Scientist: The target is a redoxin family protein from Chitinophaga, possibly a single domain of it: MKLLTVLILMIGLSGCFAKERTTTGEWVGTKMPAFNLLLSDSTTYLSTQNIPAGKPVLFFYFATYCPYCRAQLEDIIKDINKFKDTHIYMVTNSPYSEVKDYMKEFKLDKYPNITMNLDYKNFFIDSFKVKGVPFMAVYNGDKKLQETFSGKVPTSDLLSNLDN

The starting minibinder is: GGGGIFSLKEDPEKMRKFYKMLKKLAKELKEELKGKSEEEAEKIFMKRVKKFVKKVKALKIDKKAMLEMIKADKDLAFLAEAFEMFINQ

Predicted starting complex, target first:
């Protein structure tokens, strides 16, 4: 009898913590905040206002030294074909030299739907009140917030919020 | 549980330096321990981790943040028990 109880608790742990990471609630349905990022060429700016409507957007905020961020990216890359209709914006305030090494390590130039962006003035951190990484925000094709995630989640959670 | 989150409270330059030092230690240990007996390997391992802990204390990073980085990274986790032992001395 006690063994079955332990098995149920072990299986349920992901579900409990996934609920904590799925939303901050009050931002769902809001439009994408307006701010600038710097592309990985370190010279071209991206305004979030110029992100095209029509396809879902996944923001993935990370730090280069974060092991959970690396694991999340590995999972996204493993499932990359499931994200083929999603624009993935990776965002970090790490130095440009480390970002270049990160892009080489994960061979990110192979994935046309992934871009690397520098949060050069902490606009993203301040807009989303990011306190830990990985942080993810999912927007639908109308640039309306569907969910945010604070911490690593299964890619199925990200994917279920891309349907619109 | 289910998917970790890493706090951004620590100085990112210190965290990046610590991470680079950890990766270097792990790589060097992997080579140094090749072909050693279990007894000799343990002696070398403990000596290297002790010396490493003494060096990284100067970074003034919170112990919990250092341990979390080590424990959560599949390539560094083998250092965790020894690192925790020495960092708490």
């Amino acid at each position: 009898m006690k063994l079955l109880t332990v098995l149920i608790l072990m299986i349920g742990l992901s579900g409990c913590f996934a609920k904590e990471r799925t939303t901050t609630g009050e931002w769902v349905g809001t439009k994408m905040p307006a701010f600038n990022l710097l592309l990985s060429d370190s010279t071209t700016y991206l305004s979030t206002q110029n992100i095209p409507a029509g396809k879902p957007v996944l923001f993935f905020y990370f730090a280069t030294y974060c092991p959970y961020c690396r694991a999340q990216l590995e999972d996204i890359i493993k499932d990359i074909n499931k994200f083929k209709d999603t624009h993935i914006y990776m965002v970090t305030n790490s130095p440009y030299s480390e970002v270049k090494d990160y892009m080489k390590e994960f061979k990110l130039d192979k994935y046309p739907n992934i871009t690397m962006n520098l949060d050069y003035k902490n606009f993203f951190i301040d807009s989303f009140k990011v306190k830990g990484v990985p942080f993810m925000a999912v927007y639908n094709g109308d640039k309306k917030l569907q969910e945010t995630f604070s911490g690593k989640v299964p890619t199925s959670d990200l994917l279920s919020n891309l349907d619109n | 549980g289910g998917g970790g989150i890493f706090s951004l409270k620590e100085d990112p330059e210190k965290m990046r330096k610590f991470y680079k030092m950890l990766k270097k230690l792990a790589k060097e240990l992997k080579e140094e321990l090749k072909g050693k007996s279990e007894e000799e390997a343990e002696k070398i391992f403990m000596k290297r981790v002790k010396k490493f802990v003494k060096k990284v204390k100067a970074l003034k990073i919170d112990k919990k943040a250092m341990l979390e980085m080590i424990k959560a990274d599949k390539d560094l986790a083998f250092l965790a028990e020894a690192f925790e032992m020495f960092i708490n001395q």

Colleague: All structures and binding outcomes here are computed predictions, with no experimental measurements behind them.

Scientist: The first variant combines E68I and K74I. Binder E68, in helix 3, hydrogen-bonds to and rests against target Y68, while the binder's loop residue K74 forms a salt bridge with target E74. Does the pair compromise recognition?

Colleague: Yes, predicted recognition is severely compromised, so the starting design remains the reference, our best so far. I68 still touches target Y68, but neither isoleucine can make the old polar contact. Binder F6 also loses contact with Y68. Neither replacement can be blamed individually.

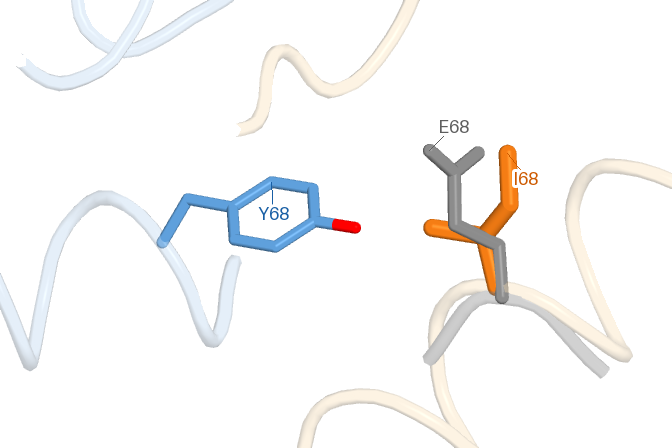
E68I beside target Y68, with the old side chain in gray, the new one in orange and the target in blue. Only one of the repeated predictions is pictured each time, with dashes for its possible hydrogen bonds; only those that persist from model to model count as bonds in the text.

Scientist: Take L8E with R16Q. In the binder's N-terminal loop, L8 lies against target K131, G132 and V133 and makes a backbone hydrogen bond to K131. R16, in helix 1, contacts target Y65 and P95 and pairs with E98. Is this variant a stronger or weaker binder than the reference?

Colleague: Much weaker, by prediction, with no reliable bound arrangement. Putting a charge where leucine packs could be costly, but R16 changes too, so that is an inference.

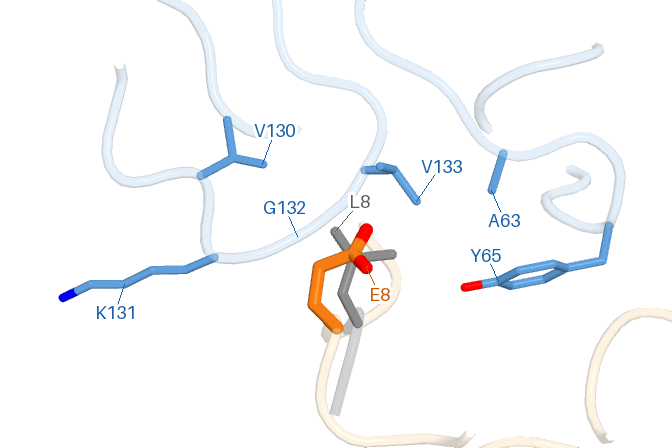
L8E with target Y65 and V130 through V133.

Scientist: Binder D73, in the loop after helix 3, only grazes target P67. Can you tell me whether D73L damages the interface?

Colleague: Yes, binding is expected to suffer badly. Leucine settles against P67, while binder K74 loses its salt bridge. Those contacts may not explain so large a drop. Aspartate often stabilizes turns, so it might be shaping this loop.

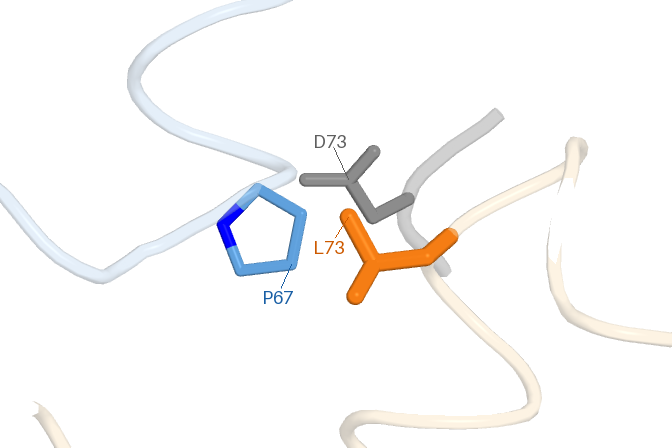
D73L beside target P67.

Scientist: Binder G4, in the N-terminal loop, makes a backbone hydrogen bond with target K152. Y19, in helix 1, leans on target Y65 and hydrogen-bonds to R70. Does G4H with Y19L compromise recognition?

Colleague: Yes, modelled recognition declines. H4 keeps the backbone bond and reaches target Y68, and binder F6 picks up P67. L19 retains Y65 but loses R70. Binder K20 also loses its salt bridge with target E98, and binder E68 lets go of Y68. The binder may be seated differently, through either replacement.

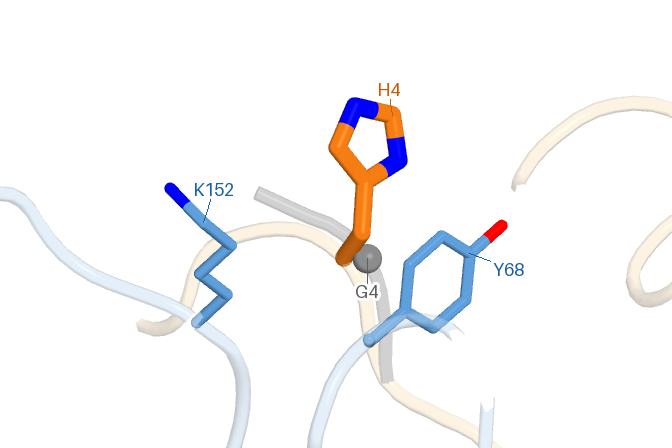
G4H with target Y68 and K152.

Scientist: Binder M21, in helix 1, has no lasting contact with the target. Is M21F stronger or weaker than the reference?

Colleague: Neither, it is predicted to be about on par. Phenylalanine doesn't engage the target either, so this is probably just one hydrophobic residue standing in for another outside the interface.

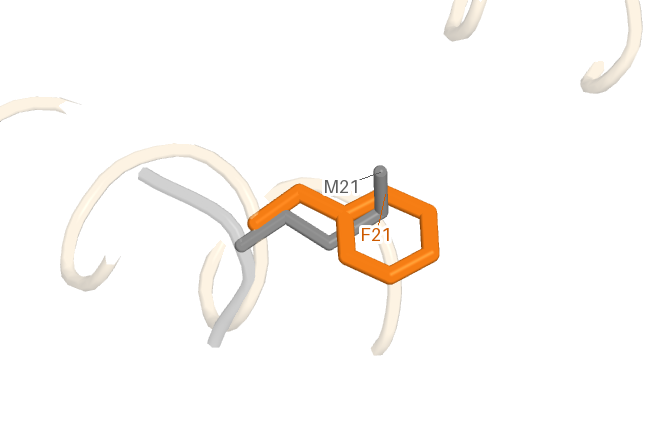
M21F, with no target residue near enough to be drawn.

Scientist: The binder's loop residue F6 sits against target Y65 and Y68, with a backbone hydrogen bond to V133. Would F6Y damage the interface when paired with Y19L, at the position touching target Y65 and R70?

Colleague: Yes, binding likely suffers greatly, and the prediction finds no convincing placement. The added hydroxyl might crowd position 6 or be buried without a partner, but Y19L could contribute as well.

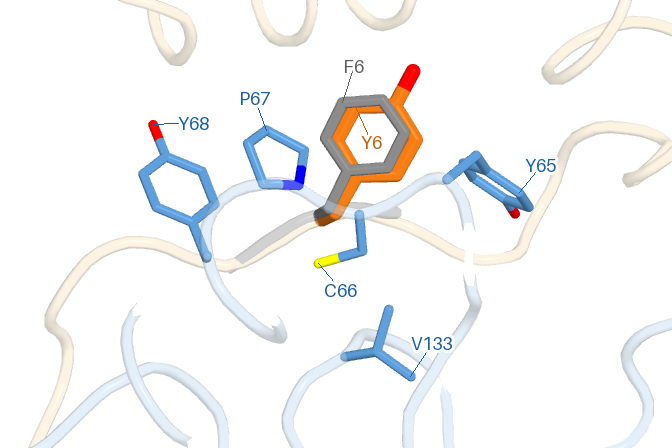
F6Y with target Y65 through Y68 and V133.

Scientist: Consider G4I with K74R. Binder G4 has its backbone bond to target K152, and binder K74 its salt bridge to target E74. Is recognition compromised?

Colleague: No, predicted recognition is about the same, and the reference stays. I4 keeps its bond and adds contact with target Y68, while R74 only brushes E74. Binder G1 gains backbone bonds to target T148 and S150, and G3 to S150. These extra contacts bring no net benefit.

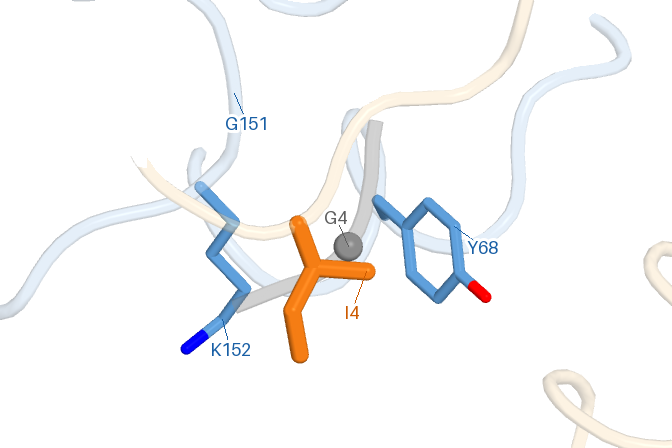
G4I with target Y68, G151 and K152.

Scientist: What about Y19D, which removes the binder ring that contacts target Y65 and hydrogen-bonds to R70? Stronger or weaker?

Colleague: Neither, its computed binding is roughly level with the reference. Aspartate still touches Y65, without the bond to R70. The ring and that bond both appear dispensable, perhaps because a negative charge suits the arginine's surroundings.

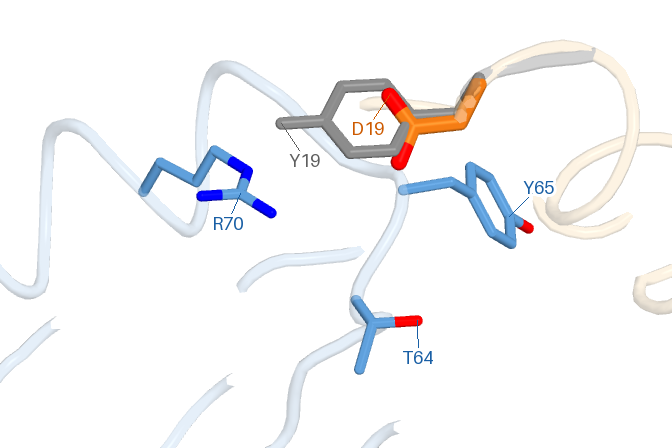
Y19D with target T64, Y65 and R70, the old binder laid onto the new pose.

Scientist: Binder G3, near the N-terminus, scarcely meets target K152. Does G3E damage the interface?

Colleague: No, binding is expected to hold steady. E3 makes a backbone hydrogen bond with K152, but no salt bridge appears, so the new charge seems to go unused.

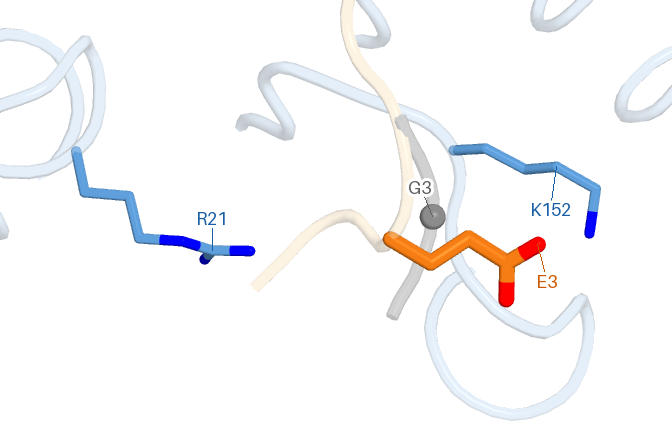
G3E with target R21 and K152.

Scientist: Binder P12, in helix 1, lightly touches target Y65, and binder E68 contacts and hydrogen-bonds to target Y68. Does P12G with E68Y compromise recognition?

Colleague: Yes, heavily in the prediction, which gives no dependable complex. Glycine could loosen the start of the helix, or tyrosine could crowd the target's ring. This variant can't separate those possibilities.

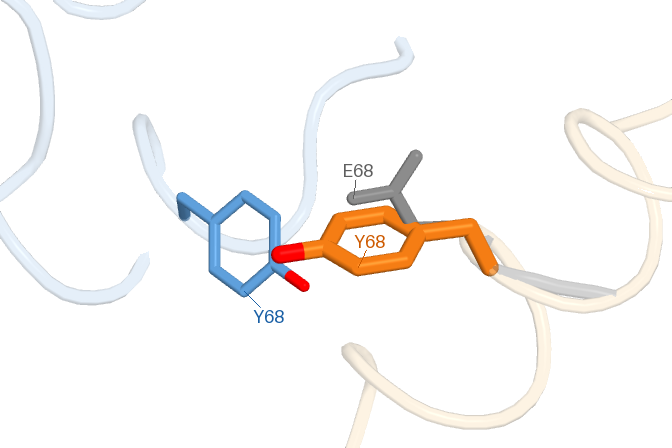
E68Y beside target Y68, the variant laid onto the earlier design's pose.

Scientist: Binder K20, in helix 1, lies against target E98 and forms a salt bridge with it. Is K20Y, together with D73L at the fringe of target P67, stronger or weaker than the reference?

Colleague: Far weaker, as modelled. Y20 hardly reaches E98, L73 rests on P67, and binder K74 loses its salt bridge. D73L alone already causes a large drop, so this says little about K20.

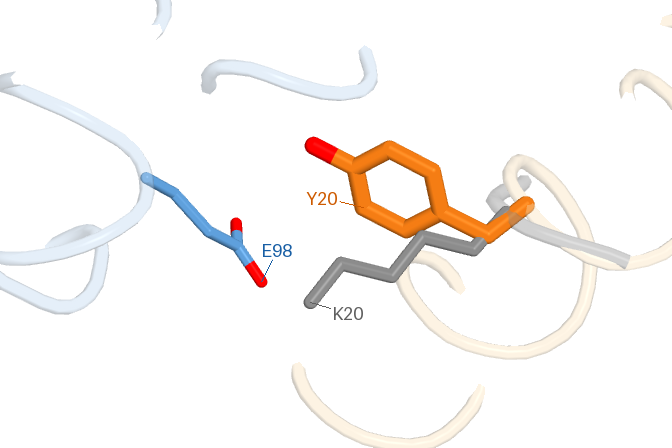
K20Y beside target E98.

Scientist: R16E reverses the charge of the binder residue that contacts target Y65 and P95 and pairs with E98. Can you tell me whether it damages the interface?

Colleague: No, predicted binding holds at about the same level. E16 sits near the like charge of E98, but hydrogen-bonds to target T64 and the backbone of Y65, which may compensate. Binder D73 moves against P67, and K74 loses its salt bridge, so that bridge isn't essential. In hindsight, L8E looks the likelier problem in the L8E and R16Q pair.

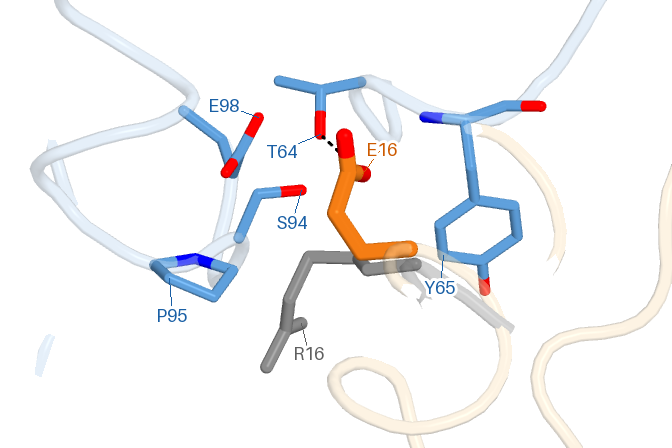
R16E with target T64, Y65, S94, P95 and E98.

Scientist: At the binder's tip, G1 makes only glancing contact with target R21. Does G1L compromise recognition?

Colleague: No, computed recognition is essentially unaffected. Leucine finds no steady partner, probably because the chain end is mobile.

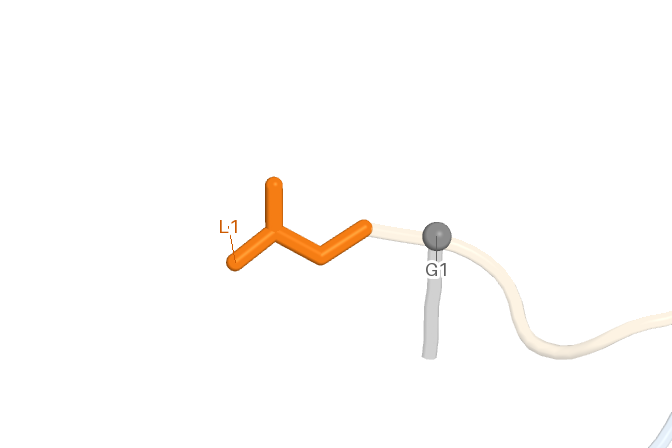
G1L, the old binder laid onto the new pose, with no target residue near enough to be drawn.

Scientist: Now combine F6A and A72L. Binder F6 contacts target Y65 and Y68 and bonds to the V133 backbone, while A72, in helix 3, nestles against target P67 and Y68. Stronger or weaker?

Colleague: Predicted binding is much weaker, with no trustworthy placement on the target. Alanine may leave a cavity at position 6, and leucine may be too big for position 72. Either or both could be responsible.

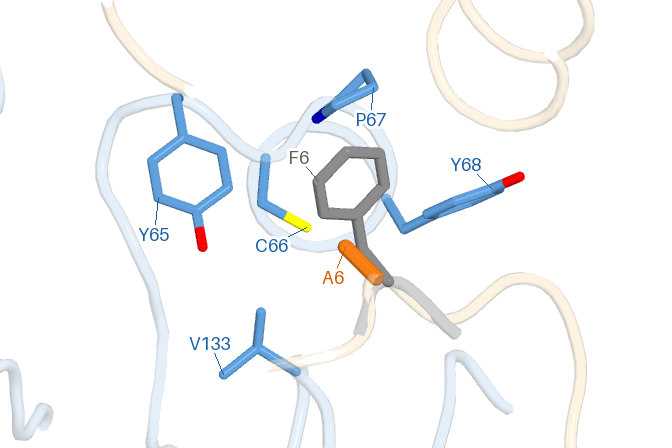
F6A with target Y65 through Y68 and V133.

Scientist: Does G4S, at the binder position whose backbone bonds to target K152, damage the interface?

Colleague: No, binding is predicted to stay about level. Serine preserves the bond and touches target Y68. Histidine and isoleucine keep that bond too, which fits a contact that asks little of the side chain.

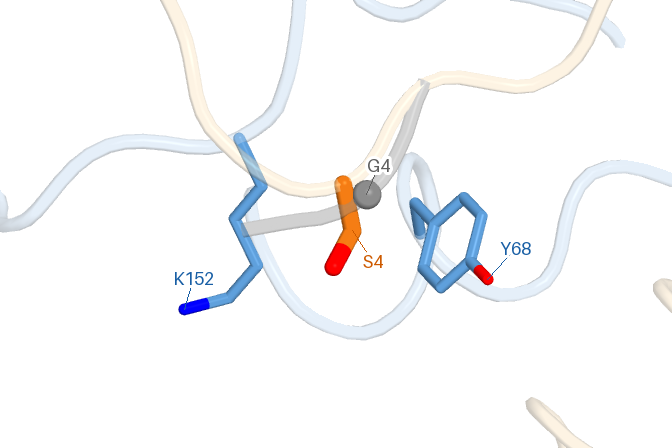
G4S with target Y68 and K152.

Scientist: F6I replaces the binder's ring against target Y65 and Y68, at the position backbone-bonded to V133. Does it compromise recognition?

Colleague: No, predicted recognition improves, and this variant becomes the reference. I6 keeps Y68 and the V133 bond but trades Y65 for C66. Binder M69 and D73 now rest on target P67, although Y19 loses its bond to R70 and K74 its salt bridge. A compact, branched side chain may fit better here and let the binder close around P67.

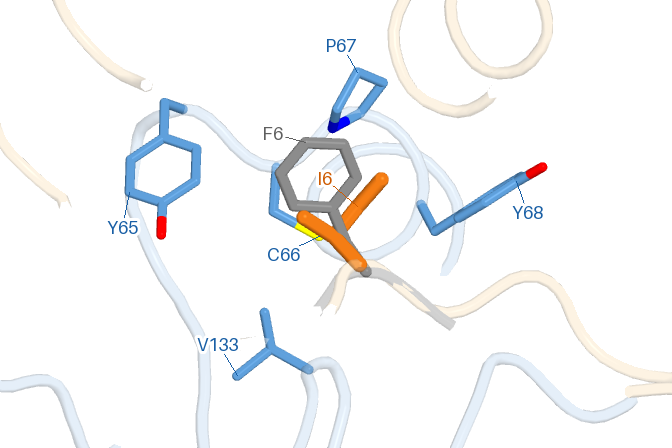
F6I with target Y65 through Y68 and V133.

Scientist: On that reference, take Y19D with E68I. Binder Y19 now only rests on target Y65, and binder E68 still contacts and hydrogen-bonds to target Y68. Is the variant stronger or weaker?

Colleague: Stronger, by prediction, so both replacements are kept. D19 stays against Y65, and I68 only skims target Y68. Binder I6 gains P67, and L8 gains V130, suggesting a snugger fit for the N-terminal loop. Neither replacement earns the credit alone. On the starting design, Y19D is neutral and E68I with K74I fares far worse, so the accompanying residues seem to matter.

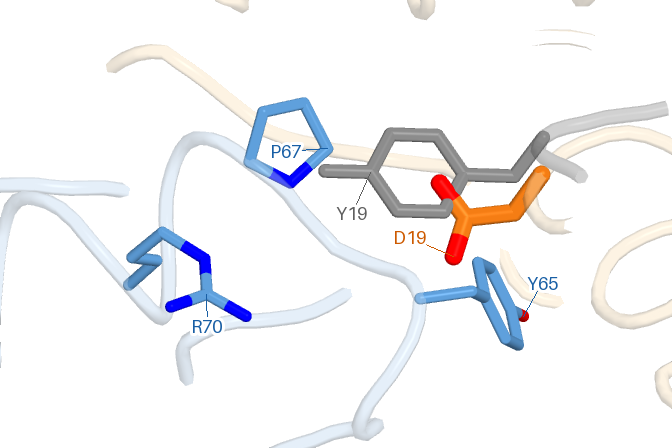
Y19D with target Y65, P67 and R70.

Scientist: Which design is best overall?

Colleague: The one carrying F6I, Y19D and E68I, which has a confidently modelled interface and better predicted binding than the start: GGGGIISLKEDPEKMRKFDKMLKKLAKELKEELKGKSEEEAEKIFMKRVKKFVKKVKALKIDKKAMLIMIKADKDLAFLAEAFEMFINQ

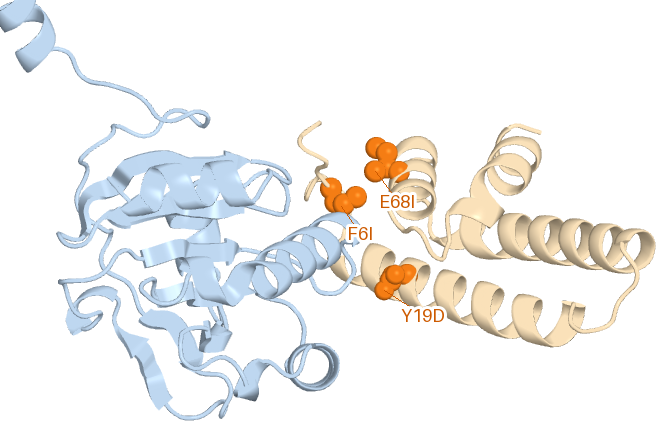
The final complex, with the target in pale blue, the binder in pale orange and the side chains that differ from the start as orange spheres.

Scientist: What does this target want from a binder?

Colleague: The predictions favor an extended loop that makes backbone hydrogen bonds to target K152, V133 and K131 and presents aliphatic side chains. Binder I5 covers G132, V133, S150 and G151, I6 fits against C66 through Y68, and L8 lies on I125 and V130 through V133. The clearest single lesson is isoleucine over phenylalanine at position 6.

From the helices, binder M15, R16, D19 and M69 surround target Y65, while M69, a small A72 and D73 cover P67. Binder K20 pairs with target E98, though the salt bridges from positions 16 and 74 appear optional. Positions 1, 3, 4 and 21 tolerate some change without predicted gain.

Above all, the predictions argue against leucine in place of D73. They also counsel caution with a charge at 8, tyrosine or alanine at 6, glycine at 12, leucine at 19 or 72, tyrosine at 68 and isoleucine at 74, though each of those appears only alongside another replacement.